Biochemist: The target is a YceI family protein from the Bacteroidota/Chlorobiota group: MDKFFLLMLFMVPAIFAPAQDLHITRTGKIVFHAGTSLEDIDAANNEVASVINVKTGEIAFTVLIKSFHFKRALMEEHFNENYMESSKYPKSVFKGFITDIGNVNFSGDGSYKVTAEGDLTIHNITKRITVPAVITVTGGKIAATAGFKVKIADYNIKIPGVVADKISKEADIKIDCRYEQR

The starting nanobody, numbered sequentially along its chain, is: QVQLVESGGGLVQTGGSLRLSCAASGRTSSIAGMGWFRQAPGKEREFVSSIGGSFSSTFYANSVKGRFTISRDNAKNTVYLQMNSLKAEDTAVYYCAAISVANVYPRNPSSYAYWGQGTQVTVSS

Structural biologist: Every structure and outcome here is a computed prediction, with nothing measured in a lab.

Biochemist: What comes of swapping the binder's serine 57 to histidine and arginine 107 to tyrosine?

Structural biologist: The candidate ranks lower than the start. Ser57 in CDR2 hydrogen-bonds to target Glu58, and Arg107 in CDR3 forms a salt bridge with target Asp119. Losing either could matter, but the candidate cannot be placed reliably, so its contacts are unknown.

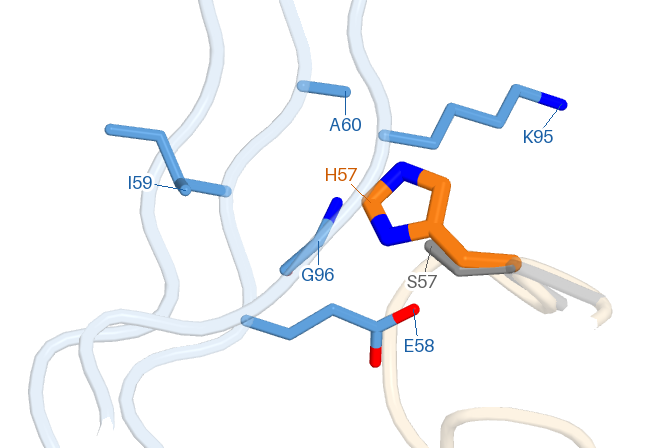
Serine 57 to histidine, overlaid on the earlier pose near target Glu58 and Lys95, with the old side chain gray, the new one orange and target residues blue. Each close-up shows one of several predicted models, with close polar atoms joined by dashes; a bond that most other predictions lack is treated as absent in the text.

Biochemist: And serine 29 to leucine, glycine 52 to arginine, glycine 53 to tryptophan and serine 57 to phenylalanine?

Structural biologist: The predicted effect is negative, with no dependable pose. Ser29 has no steady contact, but the other three sit by target Glu58, where such large side chains may crowd the backbone hydrogen bonds.

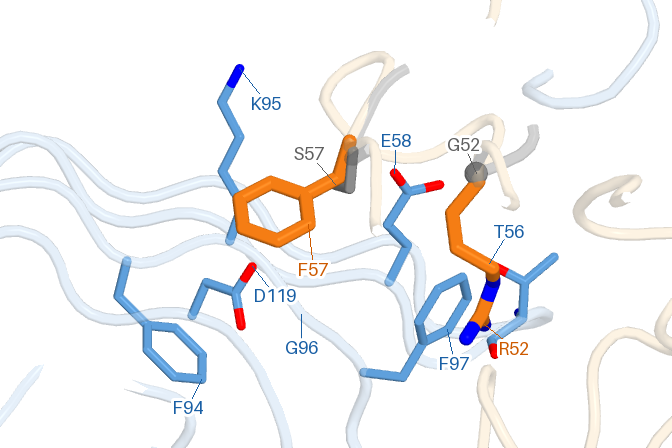
Serine 57 to phenylalanine and glycine 52 to arginine, overlaid on the earlier pose near target Glu58 and Phe97.

Biochemist: What about alanine 32 to leucine alone?

Structural biologist: It ranks below the start. Ala32 in CDR1 rests against target Thr56. Leucine may not fit this particular arrangement, though its placement is uncertain.

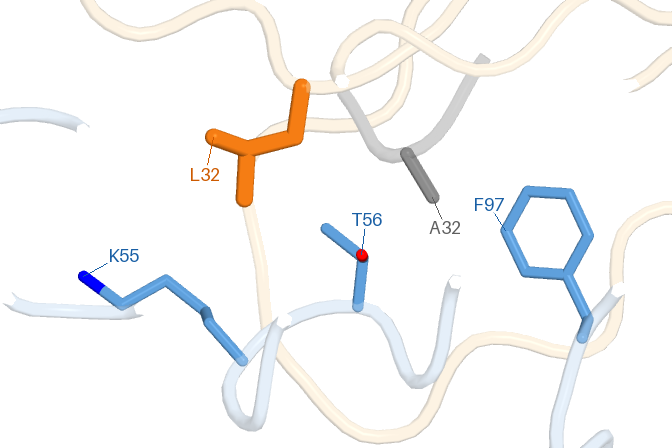
Alanine 32 to leucine, with target Lys55 and Thr56.

Biochemist: How do tyrosine 105 to phenylalanine and arginine 107 to lysine fare?

Structural biologist: Their predicted effect is negative, so the start remains the current lead. Tyr105 lies against target Thr99, and Arg107 pairs with target Asp119. The swaps preserve ring and charge, yet no clear pose emerges to explain the drop.

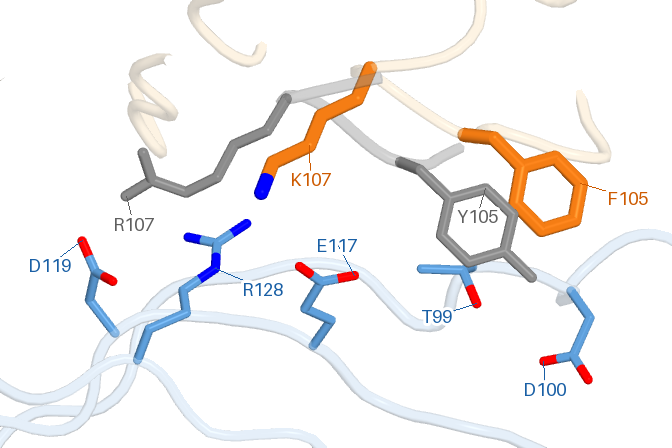
Tyrosine 105 to phenylalanine and arginine 107 to lysine, with target Thr99 and Asp119.

Biochemist: What about phenylalanine 55 to leucine, serine 56 to glycine, phenylalanine 59 to leucine and valine 104 to isoleucine?

Structural biologist: This candidate ranks far higher and becomes the current lead. The binder shifts. Leu55 keeps target Val51, Glu58 and Ile59, gives up Leu22 and Ile52, and adds a backbone hydrogen bond to Lys95. Gly56 bonds through its backbone to target Glu58, which serine only grazes. Leu59 keeps target Phe97 and reaches Thr99 and Glu117, while residue 104 moves from target Phe97 and Thr99 to Thr56.

The unchanged Tyr105 leaves target Thr99 for Gly102 and hydrogen bonds with Asn103. Smaller CDR2 side chains may permit this reseating, but no single swap can take the credit.

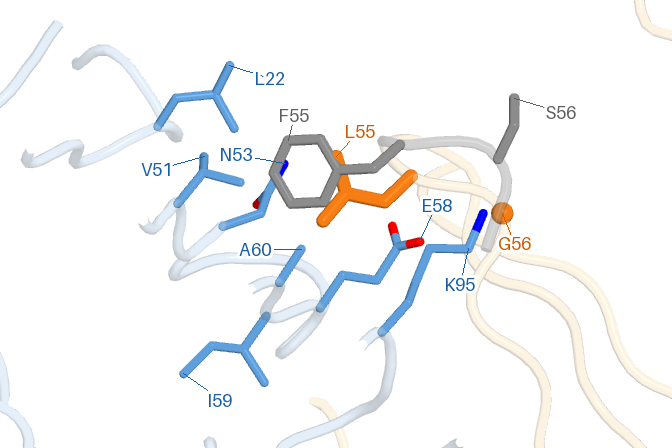
Phenylalanine 55 to leucine and serine 56 to glycine, with target Val51, Glu58 and Lys95.

Biochemist: And alanine 102 to arginine?

Structural biologist: The predicted effect is positive, and the swap is kept. Neither side chain at this CDR3 position touches the target steadily, so the contacts don't explain the gain.

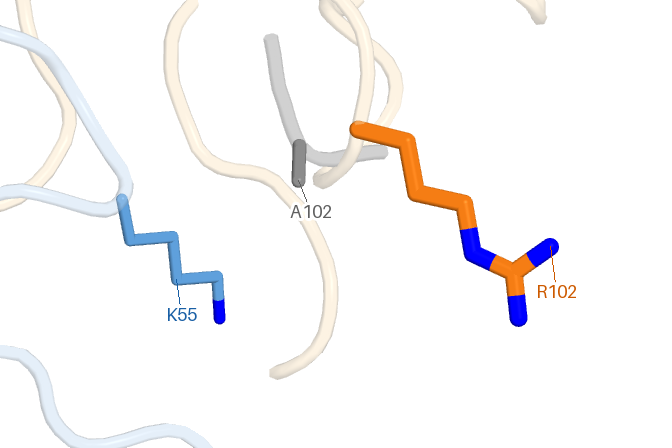
Alanine 102 to arginine, with target Lys55.

Biochemist: What happens with alanine 32 to leucine plus arginine 102 to serine?

Structural biologist: The pair ranks higher, and both carry forward. Leu32 packs against target Thr56, which alanine now only brushes. Ser102 makes no steady contact, and Ile104 loses a contact with target Lys55. The shifted pose may have made room for the leucine that ranks lower in the starting design, although its effect isn't isolated here.

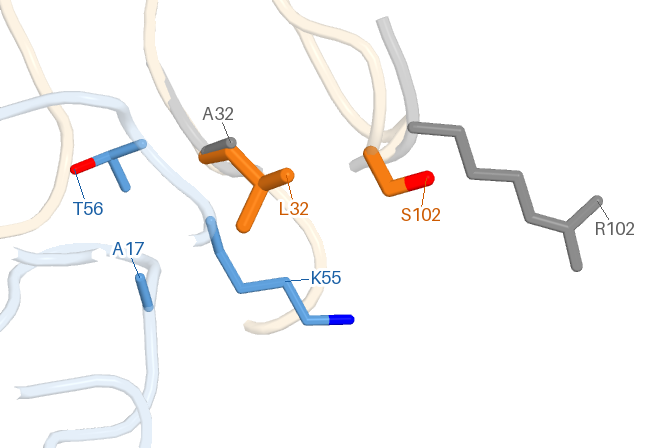
Alanine 32 to leucine and arginine 102 to serine near target Lys55 and Thr56, with the old binder overlaid on the new pose.

Biochemist: How about glycine 52 to phenylalanine, serine 54 to asparagine, isoleucine 104 to arginine and tyrosine 105 to isoleucine?

Structural biologist: That ranks far below the current lead, without a trustworthy pose. In the lead, Ser54 hydrogen-bonds to target Asn53, Ile104 packs against target Thr56 and Ile101, and Tyr105 bonds to target Asn103. The swaps may disturb all of these while adding bulk beside target Glu58.

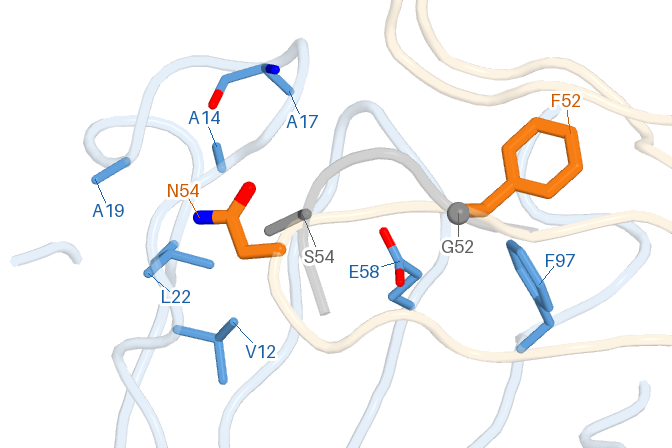
Serine 54 to asparagine and glycine 52 to phenylalanine, overlaid on the earlier pose with target Leu22, Glu58 and Phe97.

Biochemist: And leucine 32 to isoleucine, leucine 55 to methionine, leucine 59 to phenylalanine and tyrosine 105 to asparagine?

Structural biologist: The predicted effect is strongly negative, and the placement is unresolved. Three packing leucines change shape, and position 105 loses the ring of a residue that lies against target Asp100, Gly102 and Asn103. Any of these could contribute.

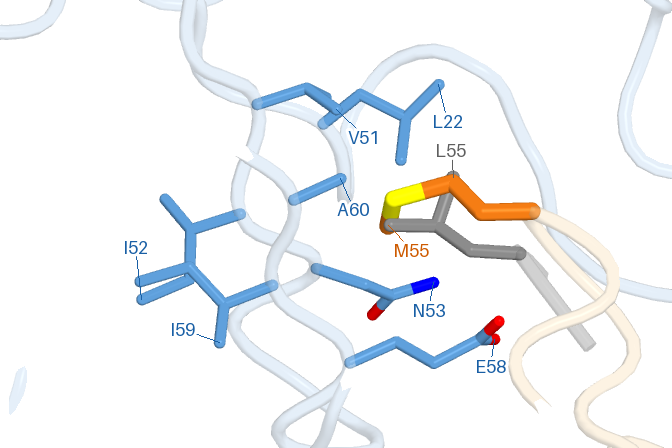
Leucine 55 to methionine, with target Val51, Glu58 and Ile59.

Biochemist: What does serine 30 to histidine do?

Structural biologist: The ranking is about unchanged, so the current lead stays. Either residue at this CDR1 position merely skims target Phe16.

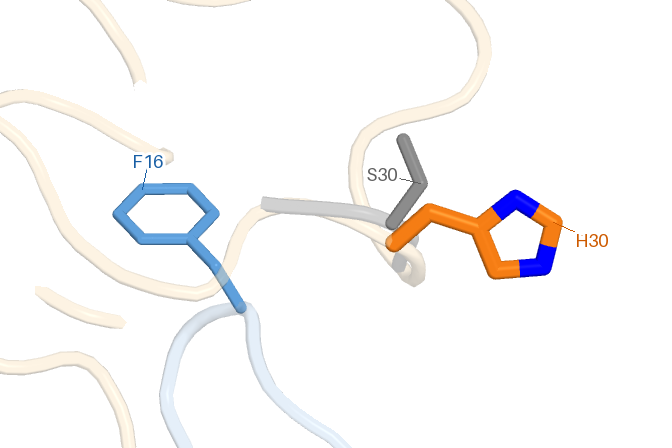
Serine 30 to histidine, with target Phe16.

Biochemist: And glycine 56 to threonine?

Structural biologist: It ranks lower. Thr56 keeps the backbone bond to target Glu58 and adds a hydrogen bond to Lys95, while binder Lys65 gains contact with target Arg128. Those additions don't explain the drop; perhaps the loop prefers glycine's backbone freedom.

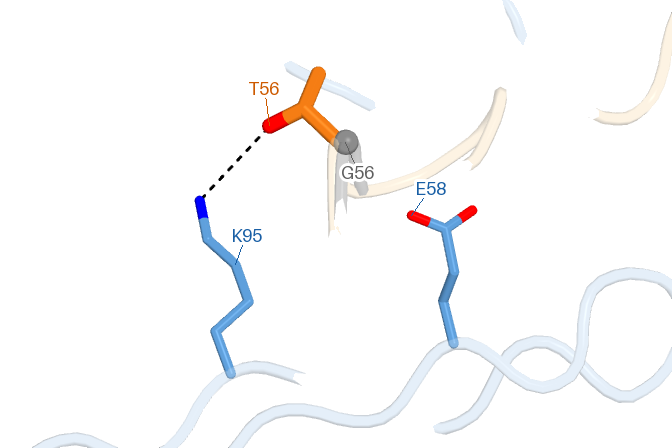
Glycine 56 to threonine, with target Glu58 and Lys95.

Biochemist: What about isoleucine 31 to glutamate, serine 57 to aspartate, leucine 59 to alanine and tyrosine 105 to histidine?

Structural biologist: The candidate ranks far lower and has no reliable pose. Ile31 packs against target Phe16, and Ser57 hydrogen-bonds to target Glu58 and Gly96. Aspartate could repel that glutamate, alanine probably loses Leu59's packing against target Phe97, and histidine may not reproduce Tyr105's bonds.

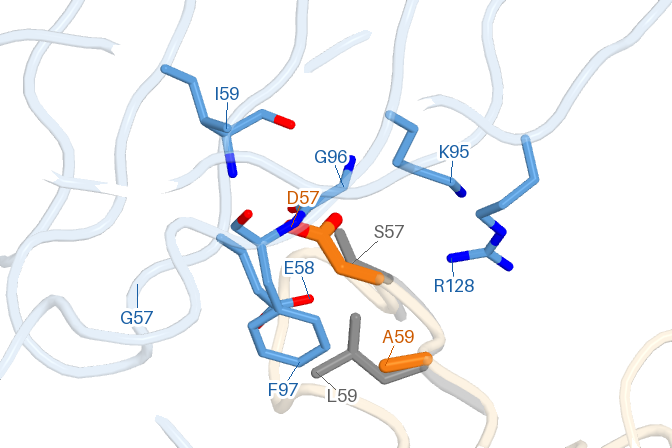
Serine 57 to aspartate and leucine 59 to alanine, overlaid on the earlier pose near target Glu58, Gly96 and Phe97.

Biochemist: How do leucine 32 to phenylalanine and glycine 53 to aspartate fare?

Structural biologist: Their predicted effect is strongly negative. Residue 32 moves from target Thr56 to Lys55. Asp53 keeps the backbone bond to target Glu58 but brings a like charge close, a plausible cost. Binder Ile31, Met34 and Asn74 also lose their contacts at target Ile15 and Phe16, though that need not be the cause.

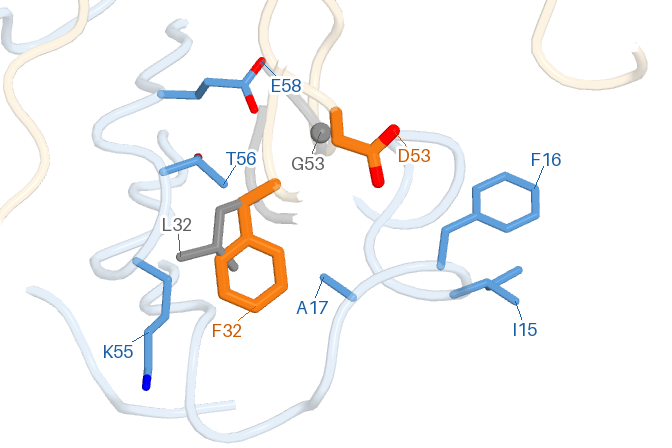
Glycine 53 to aspartate and leucine 32 to phenylalanine, with target Lys55, Thr56 and Glu58.

Biochemist: And glycine 53 to serine with proline 106 to tyrosine?

Structural biologist: This ranks higher and becomes the current lead. Ser53 keeps the backbone bond to target Glu58. Tyr106 retains proline's packing against target Phe97 and Thr99, and adds packing and a hydrogen bond at Thr56. It also pairs backbone to backbone with target Thr99, plausibly using the amide hydrogen that proline lacks, though the two swaps aren't separated. The same contacts with target Ile15 and Phe16 disappear here, so they seem dispensable.

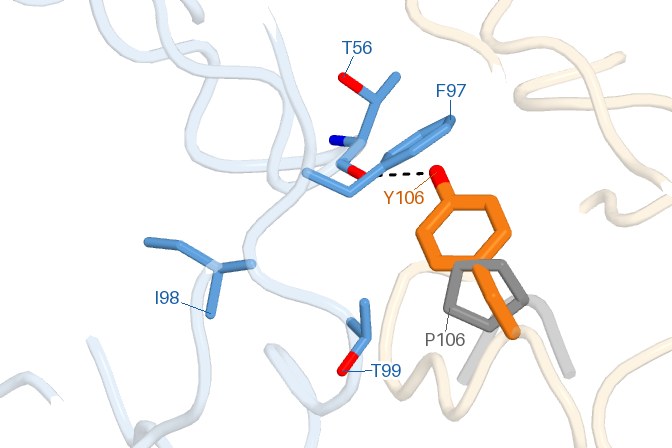
Proline 106 to tyrosine, with target Thr56, Phe97 and Thr99.

Biochemist: What about glycine 33 to alanine, serine 100 to threonine, valine 101 to arginine and asparagine 103 to glycine?

Structural biologist: The predicted effect is positive, and all four are kept. Position 103 grazes target Gly102 before and after, and the others make no steady contact. Leu55 regains target Val51, but the benefit may be indirect, perhaps through loop shape.

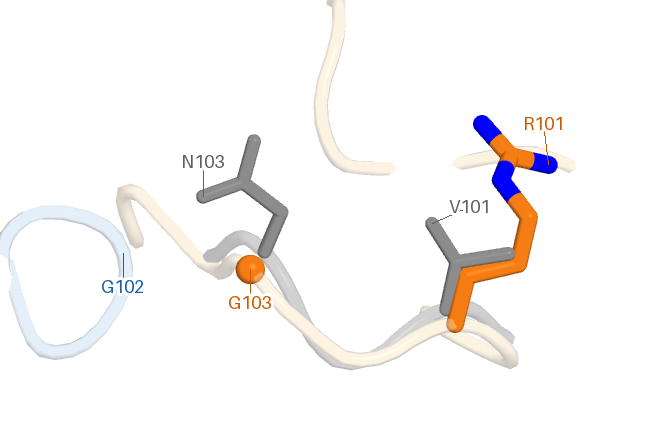
Asparagine 103 to glycine and valine 101 to arginine, with target Gly102.

Biochemist: Which design is best overall?

Structural biologist: That last candidate, which ranks far above the start and has a confidently predicted interface: QVQLVESGGGLVQTGGSLRLSCAASGRTSSILAMGWFRQAPGKEREFVSSIGSSLGSTLYANSVKGRFTISRDNAKNTVYLQMNSLKAEDTAVYYCAAITRSGIYYRNPSSYAYWGQGTQVTVSS

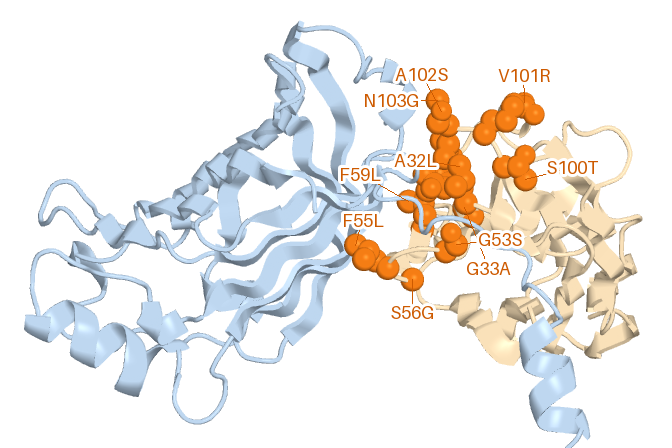
The final complex, with the target pale blue, the binder pale orange and side chains that differ from the start as orange spheres.

Biochemist: So what does this target want from a binder?

Structural biologist: The predictions favor a compact CDR2 whose backbone, from 53 to 57, hydrogen-bonds to target Glu58, with serines at 53, 54 and 57 and glycine at 56. Leucines supply packing: 55 against target Val51 and Ile59, 59 against target Phe97 and, in the shifted pose, 32 against target Thr56.

In CDR3 they favor isoleucine at 104 and tyrosines at 105 and 106, which pack and hydrogen-bond along target Thr99 to Asn103. Positive charges at binder Lys65 and Arg107 pair with target Glu117.

Candidates with bulk at 52, threonine at 56, acidic or aromatic residues at 53 or 57, or a replacement for Tyr105 all rank lower. Most of those swaps come in groups, so they are patterns to avoid, with individual blame uncertain.